Editing an antibody against a nuclear transport factor 2 family protein

Our target is a nuclear transport factor 2 family protein from a Geodermatophilaceae bacterium, or possibly one domain of it. The site spans several strands and the neighboring helices and loops, and it mixes hydrophobic side chains with charged ones, many of them acidic.

Here is the target: MSTPLDLIVAWHDAVRDRDLEAVAGLVHSDVEVGGPKGSGHGVDLIREWVQTSGIGLEIESFLQRGLTFVVGQEATWPDPDAAGGRTQPVAVASVFVVQGARISKILRFDEAEAALEAAGFRSTPN

And here is our starting binder, an antibody Fv: VH: EVQLLESGGGLVQPGGSLRLSCAASGFTFSEAAMSWVRQAPGKGLEWVSAIKFRRGRIYYADSVKGRFTISRDNSKNTLYLQMNSLRAEDTAVYYCAKEPLSYEDPDFWGQGTLVTVSS VL: DIQMTQSPSSLSASVGDRVTITCRASQSVGKNLNWYQQKPGKAPKLLIYAADILQSGVPSRFSGSGSGTDFTLTISSLQPEDFATYYCQQLKYAPRTFGQGTKVEIK

Predicted complex (target, then binder):
């Protein structure tokens, strides 16, 4: 049986491979999805976002509290002018929540601190 | 408590090879991004190489690309740096570091191991 | 690669002085910038992360500011233990490059 972390890793692999059936199959039908364009619910939103954005995501590291993960990632996008056809990697972060052996929430952020705040992982304010 | 302990430094002639090790404890090693940073005597910090989550993406500074190889053995909680074709400019203290994700995941540095490349 | 340029490369100061060190990135890194202190023979120690957030256990005389390309580390009243070399590091783009360092020496 796959662990919650294994589901998150498999999802990243599916995005890398542009395997939209796997991307959809690893999430709940009403998965919450958030990004720069706002947030919504539904597996069709995540499928469309992955397809149209062309985003590539590599896991750098993560923090886990229960079934909630803050995942540090490097993001790339298609760039026909770049060597290799993709942008230079840039550090981003996402909140993943796993529920019932499927991913129920995927929220993307430009910075790790925003992801930590959204996940409720901040333990000590300054 | 996080501990990082580098070893394998020493004196080597130009063109020679060394393998650095970094023994890690106090965290789940396979889940962390790890890096090597060096500092030549009297000089600043220079990032050398990094290896991400599990066996994720590997990065090298241009100055070492093709000569150095970073690797990790998650079963032994150990990070490695294989250094080949060493040059005088590779003389430095080499630090192993656990890379931070955020302020809730503070970065940790080992004490460093000295590599001296001299004839 | 993103170049990080620190200014000045070194400075001499007396206990009690206000010290300001700047760091400029060759392109915007947002707030993805750390400041480190390094004393001779020791590993670097994180002082400031996210450009302006003080690491736990670091004295309040240290502060950081800036975003984008221009950043400042300030020591409001220099203490004897603050004589060290200071480095900035950007964390937005791989490789995560450092500035060349600023050595703060006793006058």

Residues are numbered sequentially along each chain, without an antibody numbering scheme. Every structure here is computer-generated, and every effect on binding is predicted from those structures rather than measured. Each candidate is built on the best design so far, which we call the current lead.

1. We begin with heavy-chain Glu31→Ile. Should this edit be adopted, the target is predicted to be held more weakly. Glu31, in CDR-H1, rests against target Phe62. Isoleucine might seem a natural partner for an aromatic ring, but it cannot be placed reliably, so the contacts do not explain the loss. The starting design remains the current lead.

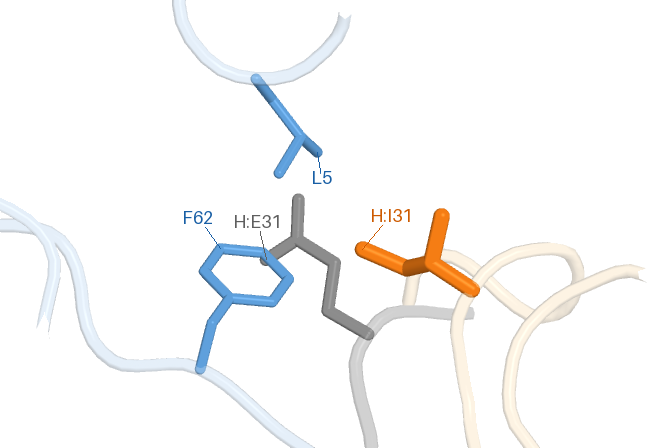
Heavy-chain Glu31→Ile near target Leu5 and Phe62, with the old side chain gray, the new one orange and target residues blue, as in all the close-ups. Each close-up shows one of several predicted models, with close polar atoms joined by dashes; the text follows the consensus of the predictions, so the two can differ.

2. Next comes heavy-chain Phe53→Met / light-chain Ile53→His / light-chain Lys92→His. The modeled complex suggests that this combination loosens binding relative to the current lead. Phe53, in CDR-H2, nestles among target Leu5, Val9, Ile59, Glu60 and Phe62, and its backbone hydrogen-bonds to that of Glu60. On the light chain, Ile53 in CDR-L2 only grazes target Glu113, while Lys92 in CDR-L3 hydrogen-bonds to the target backbone at Ala91 and Asp110. None of the replacements has a dependable position. Methionine may fill the largely hydrophobic patch less well than a ring, but we cannot blame any one edit, and we keep none.

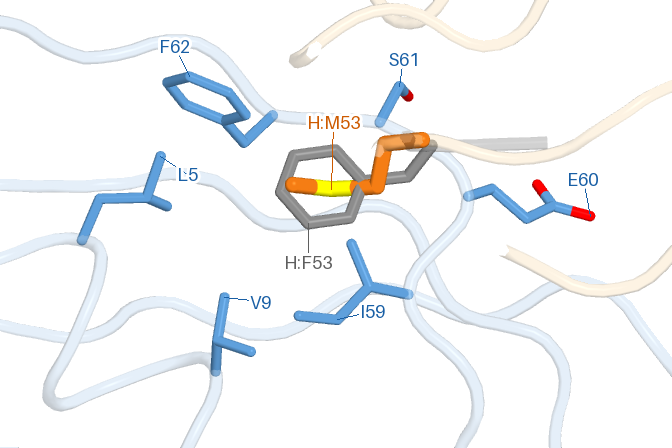
Heavy-chain Phe53→Met with target Leu5, Val9, Ile59, Glu60, Ser61 and Phe62.

3. The candidate with heavy-chain Arg57→Tyr / heavy-chain Tyr103→Gln / light-chain Lys92→Leu should, by prediction, bind less tightly than the current lead. Arg57, in CDR-H2, brushes target Glu58, Glu74, Thr76 and Pro89, and Tyr103, in CDR-H3, lies against target Glu113 and Arg122. Lys92 has the hydrogen bonds we just met. Removing positive charges beside an acidic surface could be costly, but the new arrangement is uncertain and the edits cannot be separated. We set them aside.

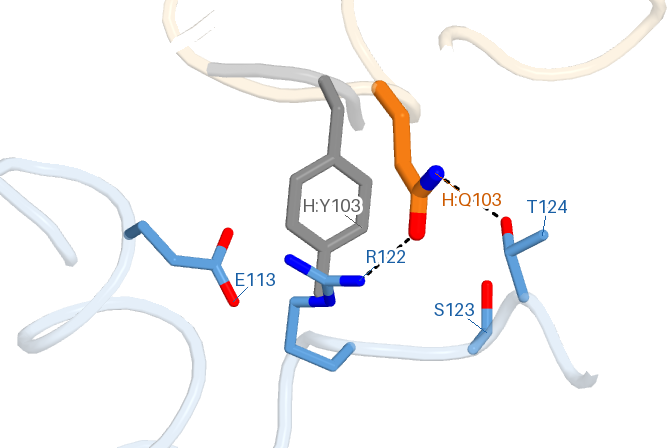
Heavy-chain Tyr103→Gln with target Glu113, Arg122, Ser123 and Thr124.

4. Now we assess heavy-chain Tyr59→Phe, and this candidate is computed to bind less strongly than the current lead. Tyr59, in CDR-H2, both leans on target Glu74 and hydrogen-bonds to it. Phenylalanine keeps the ring but lacks the hydroxyl, a good donor for a carboxylate. Although its own contacts are unresolved, the likely lesson is that the hydroxyl matters. Tyrosine stays.

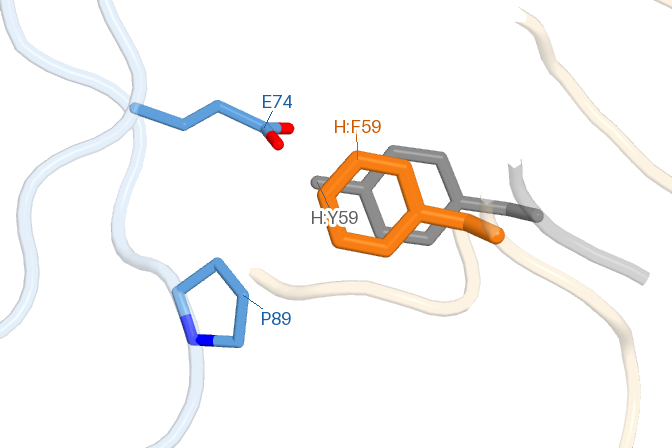
Heavy-chain Tyr59→Phe beside target Glu74 and Pro89.

5. Under light-chain Ile53→Leu, the interface is expected to become neither appreciably stronger nor weaker. Isoleucine makes only glancing contact with target Glu113, and we have no trustworthy placement for leucine. Exchanging similar aliphatic side chains at a marginal contact plausibly changes little. The current lead stands.

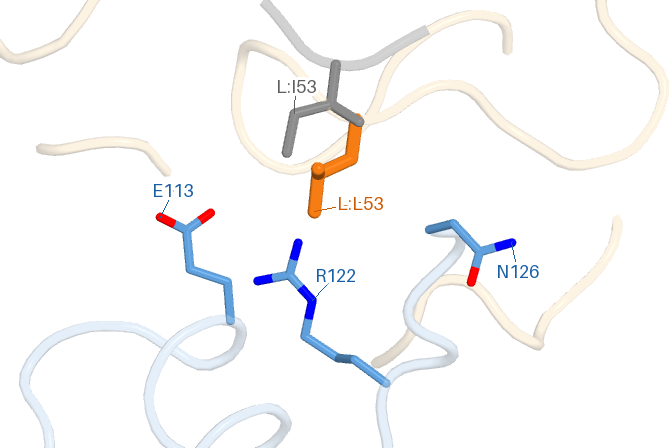
Light-chain Ile53→Leu with target Glu113, Arg122 and Asn126.

6. For heavy-chain Phe53→Asn / Arg54→Tyr / Ser102→Asn, predicted affinity is diminished versus the current lead. A small polar amide replaces the ring in the hydrophobic patch. Next door, Arg54 forms a salt bridge with target Asp6, which tyrosine cannot reproduce. Ser102, in CDR-H3, lightly touches target Leu63, Ala112 and Leu116. The new residues cannot be located with confidence, and any of them could contribute, so none goes forward.

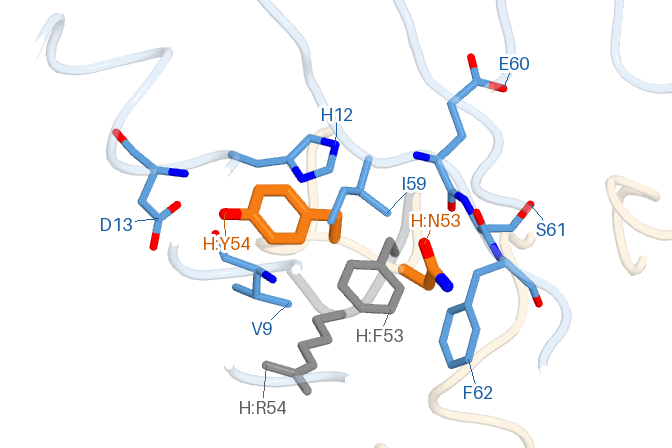
Heavy-chain Phe53→Asn / Arg54→Tyr laid onto the earlier design's pose, with target residues including Val9, His12, Asp13, Ile59 and Phe62.

7. Should heavy-chain Phe53→Glu be adopted, we expect the target to be held more weakly. This time the position is tested alone. Glutamate has no reliable pose, but in the ring's place it would bring a charge among target Leu5, Val9, Ile59 and Phe62, close to the acidic Glu60. That is probably a poor exchange for hydrophobic packing, and we keep phenylalanine.

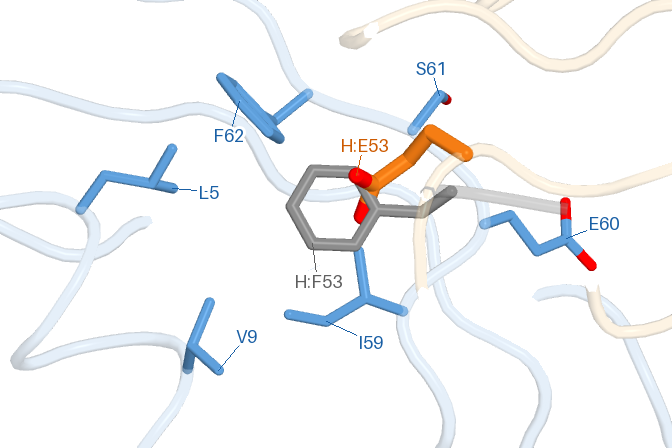
Heavy-chain Phe53→Glu among target Leu5, Val9, Ile59, Glu60, Ser61 and Phe62.

8. The modeled complex suggests that heavy-chain Phe53→Tyr, versus the current lead, loosens binding. Here we keep the ring and add only a hydroxyl. We cannot say where it settles, but the patch around target Val9 and Ile59 may offer it neither room nor a partner. Every replacement tried here is consistent with a preference for a plain, nonpolar ring, so Phe53 stays.

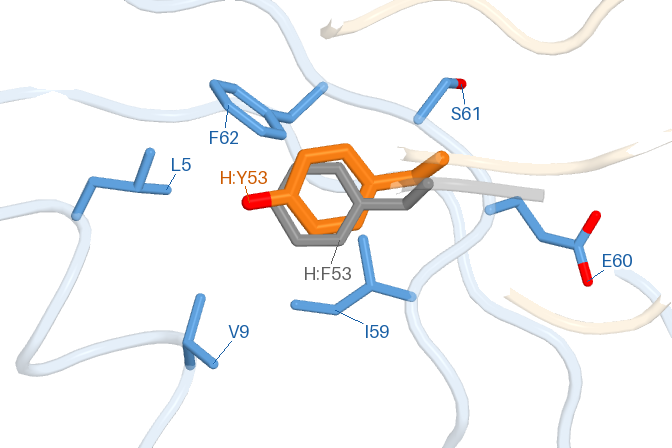
Heavy-chain Phe53→Tyr with target Leu5, Val9 and the stretch from Ile59 to Phe62.

9. The candidate with heavy-chain Tyr103→Asp / light-chain Ile53→Tyr / light-chain Lys92→Arg should, by prediction, bind more tightly than the current lead. Asp103 gives up tyrosine's packing against target Glu113 and Arg122, and just reaches Arg122 and Ser123. Meanwhile, light-chain Tyr53 lies against Glu113, which isoleucine only grazed. Arg92 keeps the backbone hydrogen bond with target Ala91, loses lysine's other bonds to Ala91 and Asp110, and adds contact with Val90. Perhaps the new tyrosine takes over some of the old one's work while aspartate brings a complementary charge near Arg122. The credit belongs to the set, and all three edits enter the current lead.

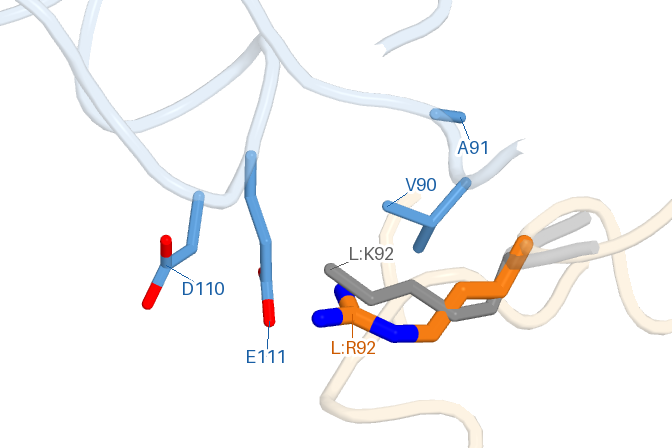
Light-chain Lys92→Arg with target Val90, Ala91, Asp110 and Glu111.

10. We turn to light-chain Tyr49→Phe, a candidate computed to bind less strongly than the current lead. Tyr49 is a framework residue, yet it sits against target Glu113. The edit removes only its hydroxyl, which may suit these polar surroundings. However, no hydrogen bond to the target is seen, and phenylalanine's placement is uncertain, so the cause remains open. We retain tyrosine.

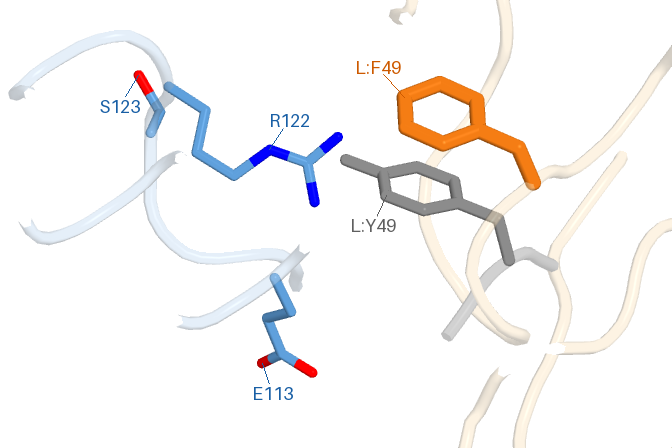
Light-chain Tyr49→Phe near target Glu113, Arg122 and Ser123.

11. Under heavy-chain Glu104→Leu, the interface is predicted to become far stronger. In the current lead, this CDR-H3 glutamate forms a salt bridge with target Arg65. Leucine gives that up and settles against target Phe121. Why might that pay? A charged group must shed water to enter an interface, and a salt bridge does not always repay the cost, whereas covering an aromatic ring with a nonpolar side chain is often favorable. We carry Leu104 forward.

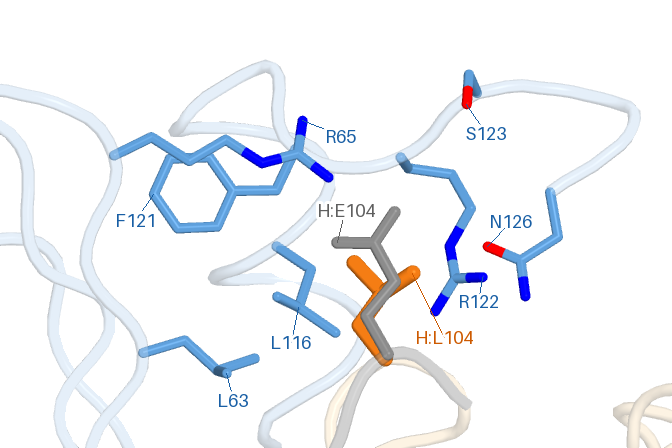
Heavy-chain Glu104→Leu with target residues including Leu63, Arg65, Leu116 and Phe121.

12. For light-chain Ala94→Pro, predicted affinity is roughly retained from the current lead. Ala94, in CDR-L3, makes a backbone hydrogen bond to target Gln88. Proline, which has no backbone amide hydrogen to donate, loses that bond and merely skims target Pro89. The bond may be worth little, or proline's rigidity may compensate. With no clear gain, alanine stays.

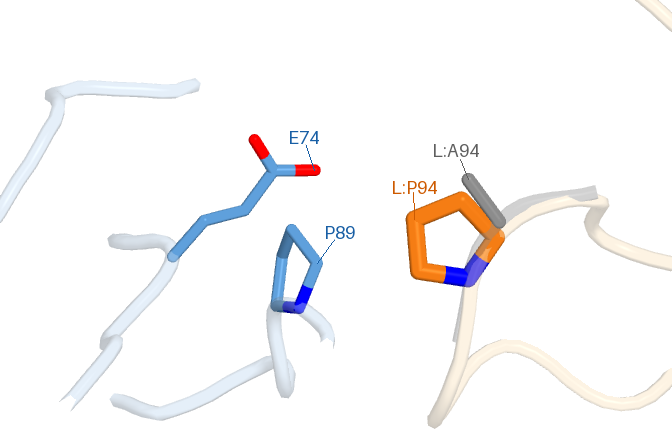
Light-chain Ala94→Pro near target Glu74 and Pro89.

13. Should heavy-chain Ser102→Tyr be adopted, the target is predicted to be held far more weakly. Serine now makes light contact with target Leu63, Glu113 and Leu116, but light contact need not mean spare room. Tyrosine finds no dependable position, and a reasonable inference is that its bulk crowds the interface or distorts CDR-H3. We keep serine.

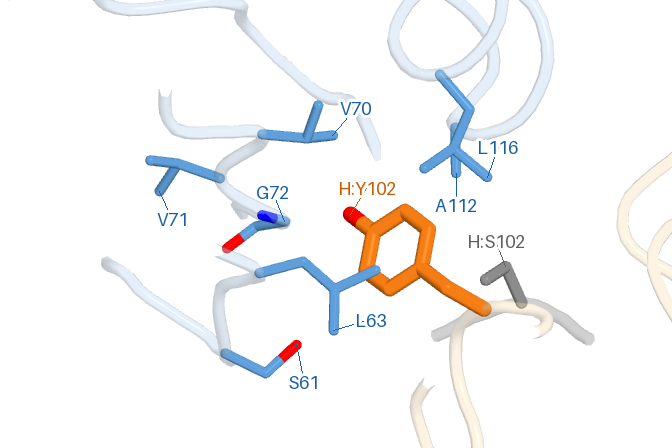
Heavy-chain Ser102→Tyr with target residues including Leu63, Val70, Ala112 and Leu116.

14. The modeled complex suggests that light-chain Pro95→Ile, versus the current lead, tightens binding. Neither residue at this CDR-L3 position makes steady contact with the target, and neighboring Ala94 loses its hydrogen bond to target Gln88. Direct contacts therefore do not explain the gain, though replacing proline may let the loop adjust its shape. Ile95 joins the current lead.

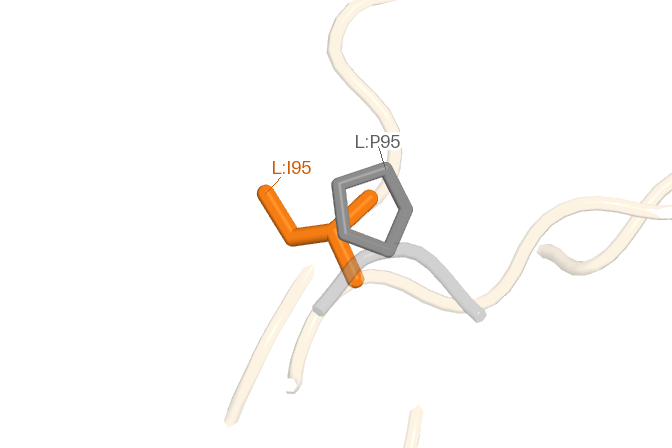
Light-chain Pro95→Ile, with no target residue close enough to be drawn.

15. The heavy-chain Leu104→Asp candidate is expected to bind far less tightly than the current lead. Leucine now lies against target Leu116 and Phe121. Aspartate instead forms a salt bridge with target Arg65 and a hydrogen bond to Ser123. Elsewhere on the heavy chain, Ser102 gains packing against target Leu116, while Asp103 loses the salt bridge it has by now formed with target Arg122. Both acids tried at position 104 can reach Arg65, and both fare much worse than leucine, which suggests that hydrophobic contact is worth more here. Leucine stays.

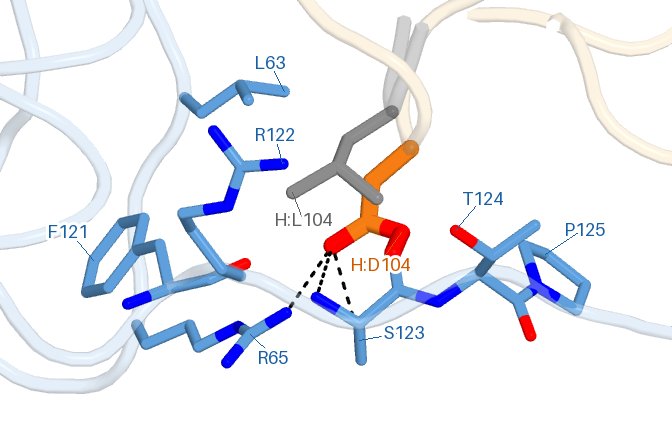
Heavy-chain Leu104→Asp with target residues including Arg65, Phe121, Arg122 and Ser123.

Our best design overall is candidate 14, carrying heavy-chain Tyr103→Asp / Glu104→Leu and light-chain Ile53→Tyr / Lys92→Arg / Pro95→Ile. It is predicted to bind far better than the starting design, and its interface is modeled with confidence.

Here is its sequence: VH: EVQLLESGGGLVQPGGSLRLSCAASGFTFSEAAMSWVRQAPGKGLEWVSAIKFRRGRIYYADSVKGRFTISRDNSKNTLYLQMNSLRAEDTAVYYCAKEPLSDLDPDFWGQGTLVTVSS VL: DIQMTQSPSSLSASVGDRVTITCRASQSVGKNLNWYQQKPGKAPKLLIYAADYLQSGVPSRFSGSGSGTDFTLTISSLQPEDFATYYCQQLRYAIRTFGQGTKVEIK

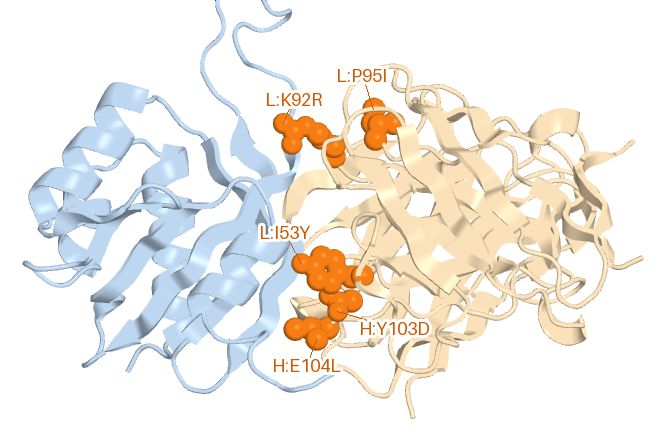
The whole final complex, with the target pale blue, the binder pale orange and the side chains that differ from the start as orange spheres.

So what does this target want? On the heavy chain, the predictions favor hydrophobic anchors: Phe53 among target Leu5, Val9, Ile59 and Phe62, Leu101 against target Phe62 and Leu63, and Leu104 against target Leu116 and Phe121. Around them, they favor Glu31 beside target Phe62 and the hydroxyl of Tyr59 at target Glu74. Complementary charges complete the modeled interface, with heavy-chain Lys52, Arg57 and Asp103 pairing with target Glu60, Glu58 and Arg122, respectively, although neither these residues nor Leu101 is tested alone.

On the light chain, the predictions favor tyrosines at 49 and 53 near target Glu113, Arg92 bonded backbone to backbone with target Ala91, and isoleucine over proline at 95. Tyr53 and Arg92 are supported only as part of a set, and the untested Tyr93 rests on target Val90.

What the predictions discourage is replacing heavy-chain Phe53, even with tyrosine, removing the hydroxyl from heavy-chain Tyr59 or light-chain Tyr49, putting a bulky ring at heavy-chain 102, or placing an acid at heavy-chain 104, even one that makes a salt bridge.